The binder covers a largely helical surface of its target, a DUF3223 domain-containing protein from Alphaproteobacteria, where acidic side chains lie beside a hydrophobic patch.

The target's sequence: MPMGKARRISLTTRSFAKAGDATAFFTAMLNRYNIGDQVSDQDAEDLLALLERHDEYEEKAAGGILGFEVNKPPADVPQFSKKCFWVLKRNGSRIDFSIGHCLKPKPYD

The binder, a nanobody, starts as: QLQLVESGGGLVQAGGSMRLSCAASRNVIRYVVGWHRQAPGKQRELVAKIYRTTTDYADSVKGRFTISRDNTKNTVYLQMNSLKVEDTAVYYCAAEHVILPLSYWGQGTQVTVSS

A model of the two together, with the target as the first chain:
């Protein structure tokens, strides 16, 4: 990322002029849900587009994605937030992911 | 919430041409978009589908119909040439997400081919 220039974020569903806008968008999305909620179909498309940026996307998506939910972070991590996004898998398992990890700089930004 | 709106249907004489449009309310890059039709007294059948640059057609329309897309307009087209009376049907646009279990249908547009 060049010094002094905003890093554009382009997802398959939408684009942001800078990474901070993407963070704000997904943070606001997260805050609209309660613990245990499944996210809407429209929000699921945005979350899939975000998740595809994750370095471990293949592991996160393995076995097929049914959708996404909001729930407590895994117990084995520091409790800096009360909520995070989870991938819901076809086999009934789930795996968490963070907005911040998905928005790390990429060559194509 | 993804909305699909068909247009372009109407009355046409056999041997004629017609183009149907399916306007999506947002981009459908990650969707298989297809045209289906249902003639009176018959089951709905897939006519053509497109995903990115890959297309597929029902045998009954190969060589006569062409499906295409314009991503700048979020629109999928069905160009129908050499129309036959047997092509008379309500034509529906449908979109099916390739990863998520999401599927959407339009309201349909009537195509009537007269001899």

It reaches this surface mainly through two loops, CDR1 and CDR3. All structures and effects on binding described here are computed predictions, and none comes from an experiment. Each candidate makes one or more swaps in the parent, the best binder design so far.

## Positions 26, 31 and 101

The binder's Arg26 forms a salt bridge with target Glu45, Tyr31 hydrogen-bonds to that same glutamate, and Pro101 rests on target Leu66. What happens with tyrosine in place of Arg26, lysine in place of Tyr31 and valine in place of Pro101?

The candidate is a far poorer predicted binder, with no reliable placement on the target. Three contacting residues change together, so no single swap can be blamed.

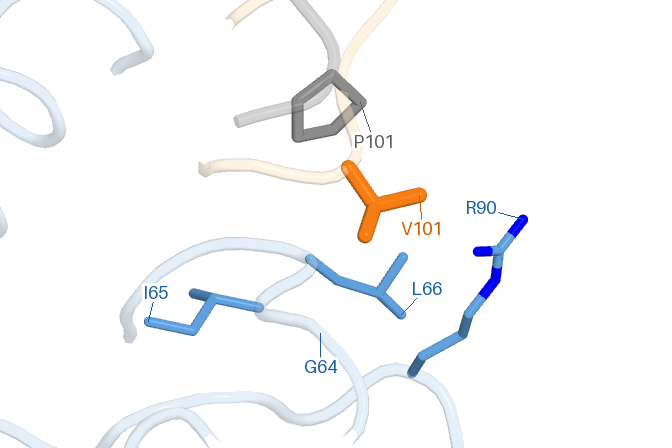
Valine (orange) in place of Pro101 (gray), with target Ile65, Leu66 and Arg90 (blue). Only one of the repeated predictions is pictured each time, with dashes for its possible hydrogen bonds; only those that persist from model to model count as bonds in the text.

## Positions 30, 102 and 104

Arg30 pairs with target Glu52, Leu102 lies against target Asp41 and Glu45, and Tyr104 grazes that aspartate. How about threonine in place of Arg30, lysine in place of Leu102 and asparagine in place of Tyr104?

This too is a much poorer predicted binder. Its position is too uncertain for contacts to explain why.

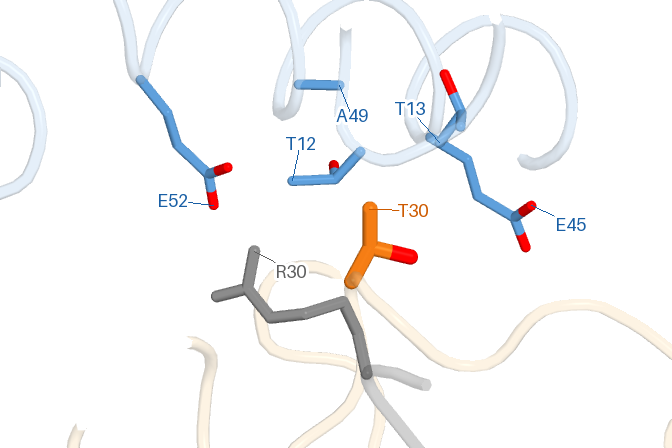
Threonine in place of Arg30, with target Thr12, Glu45 and Glu52.

## Positions 31, 100 and 102

Leu100 nestles among target Ala44, Glu45, Leu48 and Ile65, and the binder's Tyr31 and Leu102 also meet that glutamate. What follows from arginine in place of Tyr31, valine in place of Leu100 and glutamine in place of Leu102?

Predicted binding is far poorer, and no dependable arrangement emerges. Losing the leucines' nonpolar bulk may contribute, though neither is tested alone.

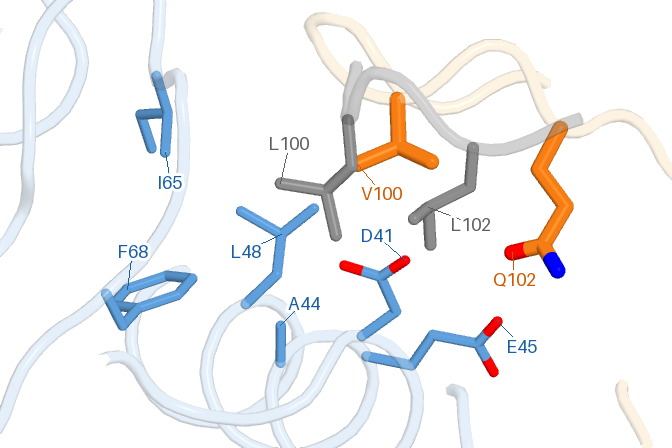
Valine in place of Leu100 and glutamine in place of Leu102, with target Asp41, Glu45 and Leu48.

## Positions 26, 31 and 99

Arg26 and Tyr31 hold target Glu45, while Ile99 leans on target Leu48. What if we put asparagine in place of Arg26, phenylalanine in place of Tyr31 and valine in place of Ile99?

We get a poorer predicted binder. Asn26 only brushes target Thr13, Phe31 skims target Glu45, and Val99 meets target Leu48 and Ile65. The binder's Tyr104 gains a hydrogen bond to the glutamate, apparently too little to replace two lost polar links.

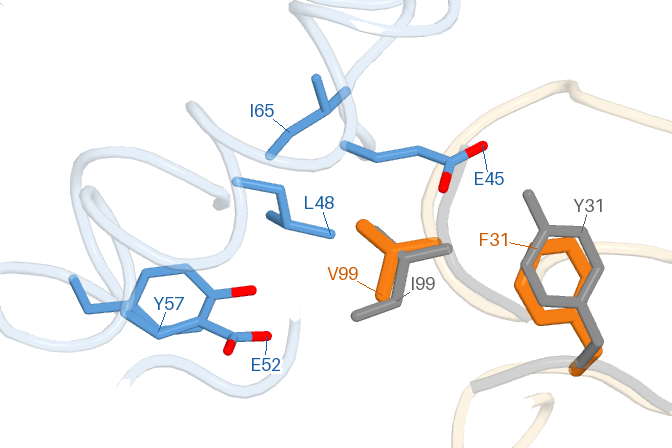
Valine in place of Ile99 and phenylalanine in place of Tyr31, with target Glu45, Leu48 and Ile65.

## Histidine at 27

Asn27 just reaches target Thr12 and Thr13. What does histidine in place of Asn27 do?

Predicted binding is about the same, so the parent stays. The ring settles against target Thr13, a contact that seems to add little.

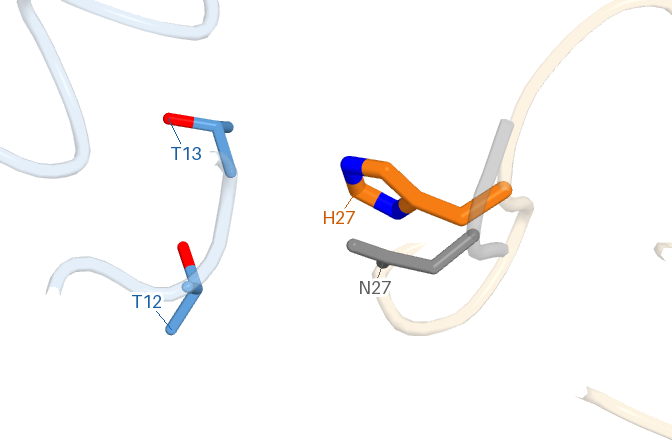
Histidine in place of Asn27, with target Thr12 and Thr13.

## Isoleucine at 101

Pro101 sits against target Leu66. How does isoleucine in place of Pro101 fare beside this hydrophobic neighbor?

It makes a much poorer predicted binder, with no convincing fit. Proline restricts the backbone, so it may hold CDR3 in a shape that hydrophobicity alone cannot supply.

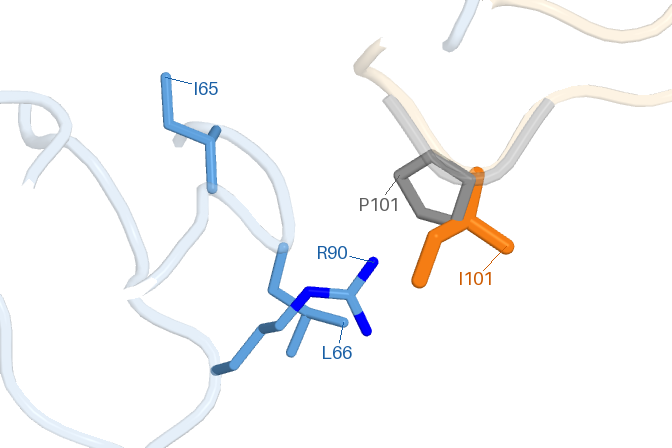
Isoleucine in place of Pro101, with target Ile65, Leu66 and Arg90.

## Phenylalanine at 31

Tyr31 both presses against target Glu45 and hydrogen-bonds to it. What comes of phenylalanine in place of Tyr31, which removes only the hydroxyl?

The result is a poorer predicted binder. The ring still lies against the glutamate, which points to the missing hydrogen bond as the cost.

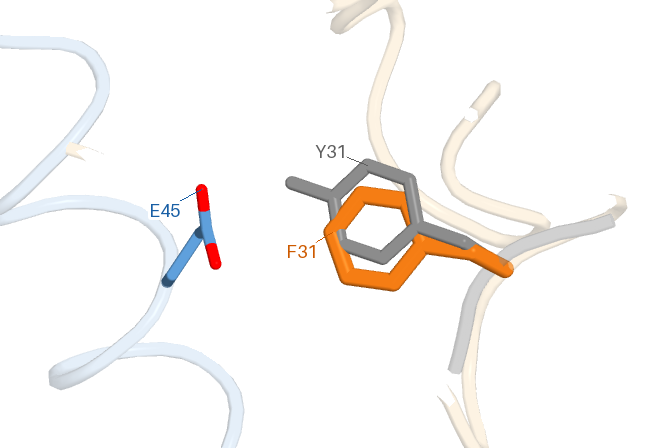
Phenylalanine in place of Tyr31, with target Glu45.

## Valine at 97

His97, in CDR3, makes only glancing contact with target Glu45 and Leu48. What would you expect from valine in place of His97?

This candidate is a far poorer predicted binder and cannot be placed with confidence. Such light contacts do not explain the loss; perhaps the histidine supports the loop's shape.

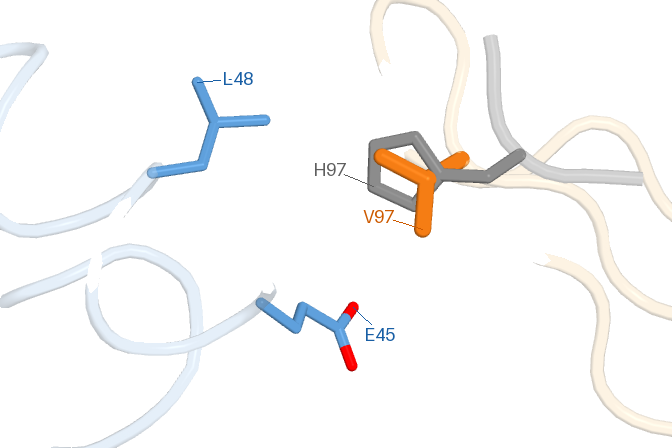
Valine in place of His97, with target Glu45 and Leu48.

## Positions 26, 97 and 102

The binder's Arg26, His97 and Leu102 all border target Glu45. Where do aspartate in place of Arg26, asparagine in place of His97 and tyrosine in place of Leu102 lead?

They lead to a much poorer predicted binder with no settled position. Aspartate could be repelled by the glutamate, but the other swaps may matter as much.

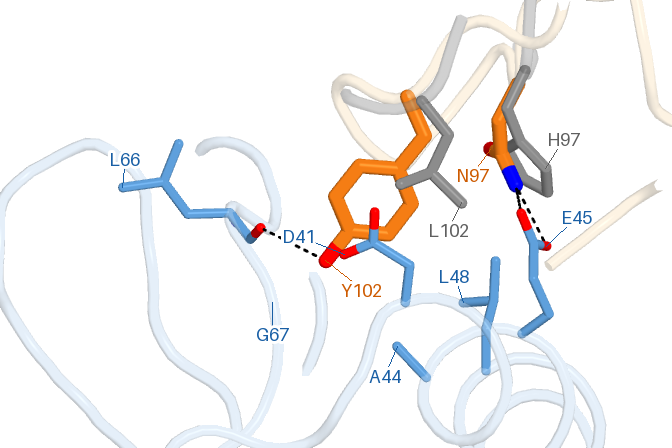
Tyrosine in place of Leu102 and asparagine in place of His97, with target Asp41, Glu45 and Leu48.

## Proline at 27

Recall that Asn27 brushes target Thr12 and Thr13. How does the loop respond to proline in place of Asn27?

The candidate is roughly level with the parent in predicted binding and is not kept. Pro27 makes no lasting contact, while Arg26 comes to rest on target Gln42. Position 27 appears tolerant.

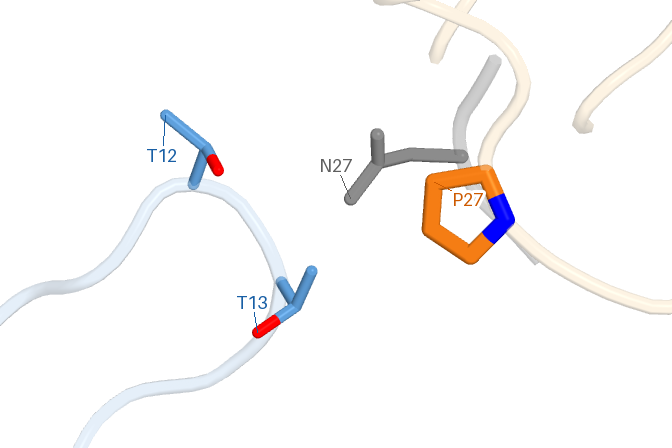
Proline in place of Asn27, with target Thr12 and Thr13.

## Positions 27, 30 and 31

Asn27 skims the two target threonines, Arg30 pairs with target Glu52, and Tyr31 bonds to target Glu45. What about tyrosine in place of Asn27, aspartate in place of Arg30 and asparagine in place of Tyr31?

Predicted binding is far poorer, leaving no trustworthy contacts to inspect. An acid near an acidic surface and the loss of Tyr31 are both plausible causes.

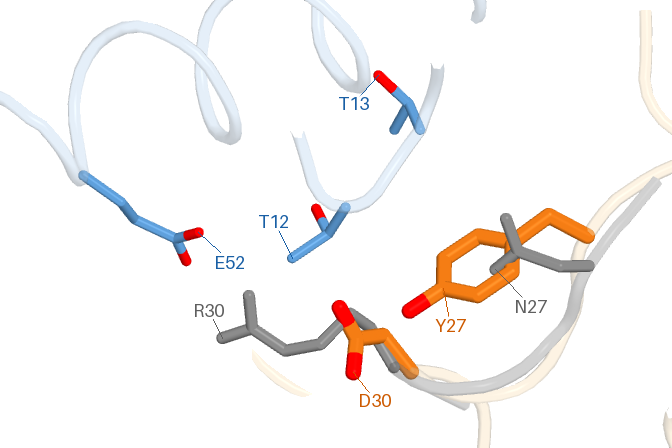
Aspartate in place of Arg30 and tyrosine in place of Asn27, with target Thr12, Thr13 and Glu52.

## Arginine at 31

Tyr31 donates its hydrogen bond to the negatively charged target Glu45. How does positively charged arginine in place of Tyr31 compare?

It gives a much poorer predicted binder, without a reliable docking position. Opposite charge is evidently not enough; the site may need a donor held on a rigid ring.

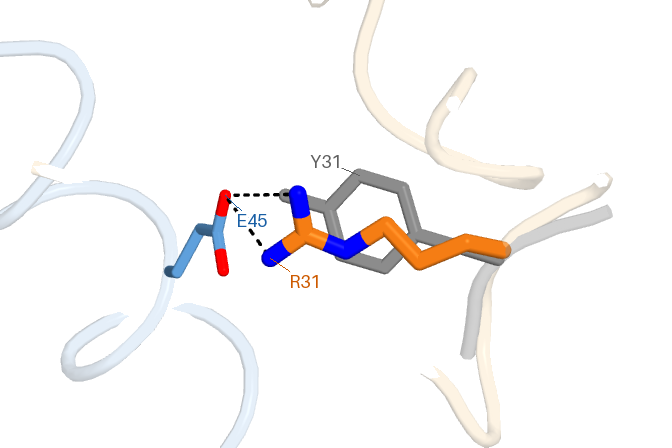
Arginine in place of Tyr31, with target Glu45.

## Serine at 30

Arg30 forms a salt bridge with target Glu52. What happens with serine in place of Arg30?

This is a better predicted binder, and it becomes the parent. The bridge is gone and Ser30 merely grazes target Thr12, so contacts do not explain the gain. Possibly a long, flexible arginine costs more to accommodate than its bridge returns.

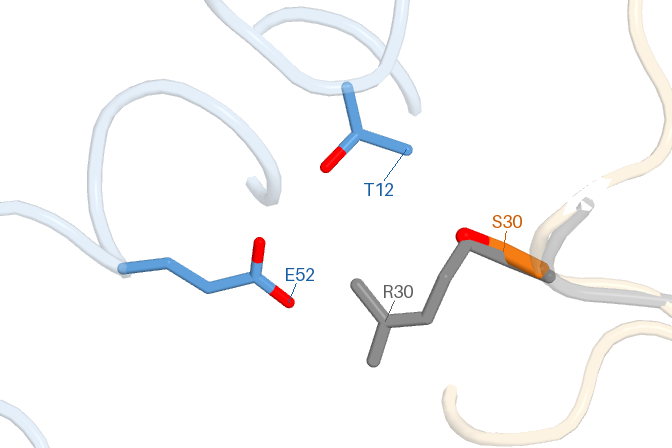
Serine in place of Arg30, with target Thr12 and Glu52.

## Leucine at 30

Ser30 now sits just within reach of target Thr12. What does leucine in place of Ser30 bring?

It brings poorer predicted binding, although Leu30 makes fuller contact with that threonine. A small, polar side chain may suit this spot better than a bulky one.

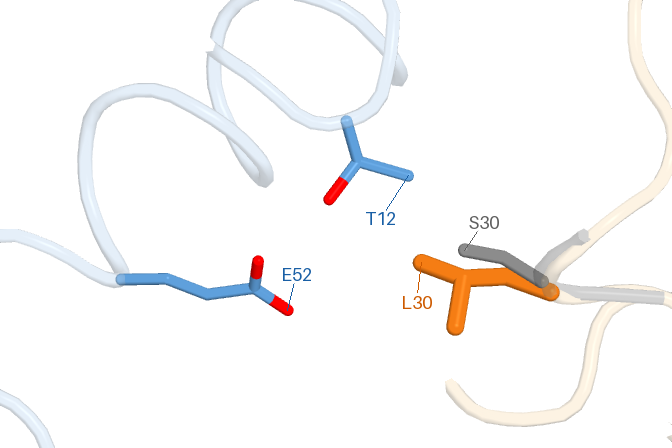
Leucine in place of Ser30, with target Thr12 and Glu52.

## Serine at 31

Tyr31 meets target Glu45 with both ring and hydroxyl. How does serine in place of Tyr31, a hydroxyl without the ring, perform?

The candidate is a poorer predicted binder. Ser31 has no consistent target contact, probably because it is too short, and a new hydrogen bond from the binder's Tyr104 to the glutamate does not appear to compensate.

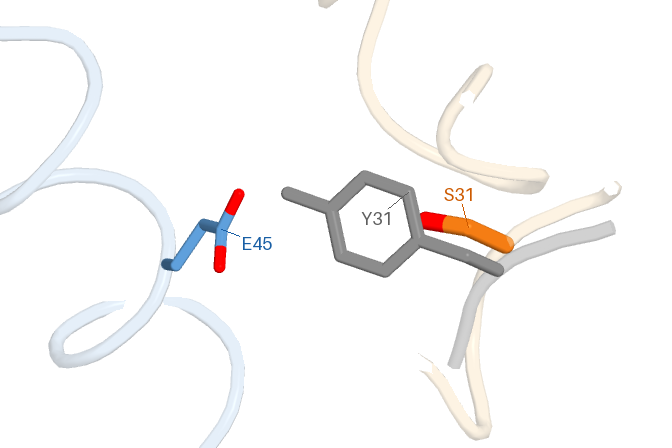
Serine in place of Tyr31, with target Glu45.

## Asparagine at 99

In this parent, Ile99 lies against target Leu48 and Ile65. What is the effect of asparagine in place of Ile99?

A far poorer predicted binder results. Asn99 keeps only the contact with target Leu48, and a polar amide probably sheds water at a cost that this hydrophobic patch cannot repay.

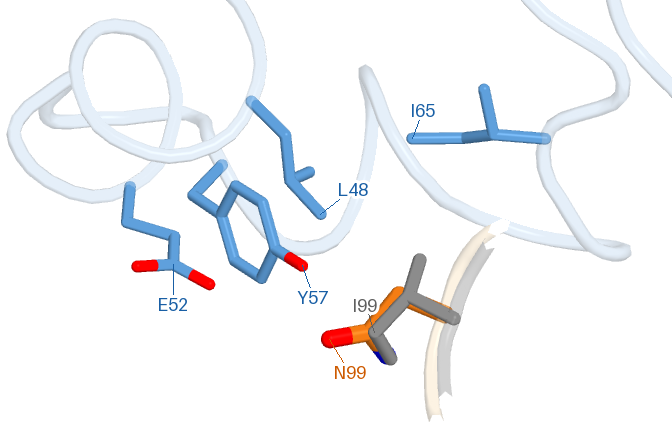
Asparagine in place of Ile99, with target Leu48, Tyr57 and Ile65.

## Positions 31, 96 and 99

Tyr31 bonds to target Glu45, the binder's Glu96 has no regular partner on the target, and Ile99 covers target Leu48 and Ile65. What of histidine in place of Tyr31, lysine in place of Glu96 and valine in place of Ile99?

Together they make a better predicted binder, and all three join Ser30 in the new parent. His31 keeps the hydrogen bond to target Glu45, Tyr104 adds another, and Val99 stays on target Leu48. Lys96 makes no persistent contact, though its charge may suit the acidic surface. Histidine fits the idea of a donor on a ring, but no swap can be credited alone.

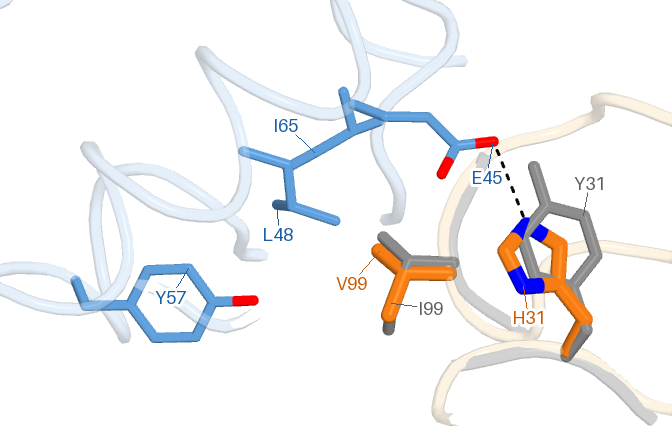
Valine in place of Ile99 and histidine in place of Tyr31, with target Glu45, Leu48 and Ile65.

## Positions 26, 99 and 101

Arg26 still pairs with target Glu45, while Val99 and Pro101 rest on target Leu48 and Leu66, respectively. What follows from phenylalanine in place of Arg26, isoleucine in place of Val99 and leucine in place of Pro101?

This is a much poorer predicted binder, and its placement is uncertain. Isoleucine served in earlier parents, so suspicion falls on the lost proline and salt bridge.

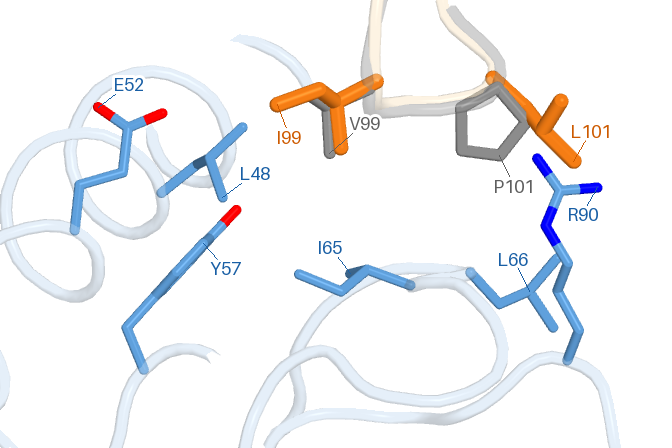
Isoleucine in place of Val99 and leucine in place of Pro101, with target Leu48, Ile65 and Leu66.

## Position 30 beside His31

Ser30 still brushes target Thr12, but now has histidine as its neighbor. How does leucine in place of Ser30 do here?

It is again a poorer predicted binder. Leu30 presses on the threonine, while Arg26 gains a salt bridge to target Asp46 but also approaches the like-charged target Arg14. That repulsion may contribute, although a loss in both parents suggests that leucine itself fits less well.

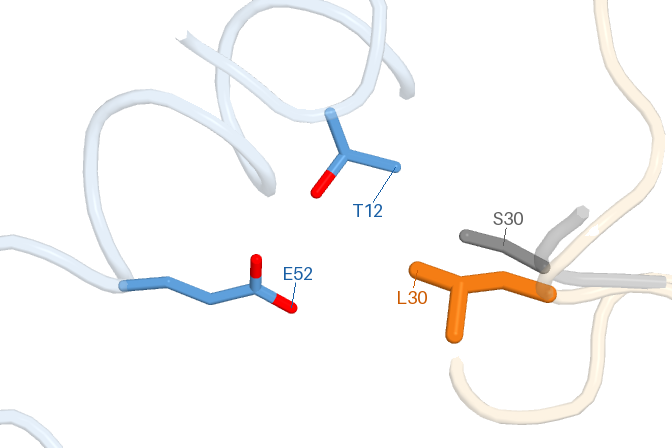
Leucine in place of Ser30, with target Thr12 and Glu52.

## What the target asks of a binder

The best design overall has serine in place of Arg30, histidine in place of Tyr31, lysine in place of Glu96 and valine in place of Ile99. It is a better predicted binder than the start, with moderate confidence in its modelled interface.

Its sequence: QLQLVESGGGLVQAGGSMRLSCAASRNVISHVVGWHRQAPGKQRELVAKIYRTTTDYADSVKGRFTISRDNTKNTVYLQMNSLKVEDTAVYYCAAKHVVLPLSYWGQGTQVTVSS

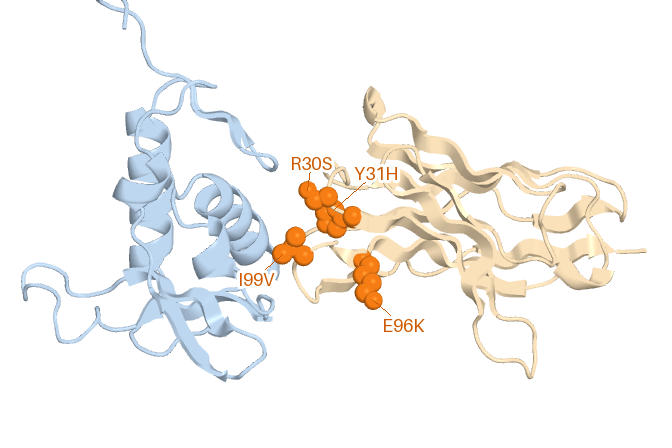
The final complex, with the target pale blue, the binder pale orange and the side chains that differ from the start as orange spheres.

The predictions favor a binder that surrounds target Glu45, with a salt bridge from Arg26 and hydrogen bonds from Tyr104 and a ring-borne donor, tyrosine or histidine, at 31. Alongside, they favor nonpolar CDR3 contacts: valine or isoleucine at 99 on target Leu48, Leu100 between the helical surface and target Ile65, and Leu102 against target Asp41 and Glu45. The case for the binder's Arg26, Leu100, Leu102 and Tyr104 rests only on contacts and combined swaps.

The predictions also favor keeping the binder's His97 and Pro101, possibly for loop shape, and a small serine at 30, while position 27 allows some freedom. They disfavor leucine or arginine at 30, a polar amide at 99, and phenylalanine, serine or arginine at 31. Even on this acidic surface, a positive charge is no guarantee of better predicted binding.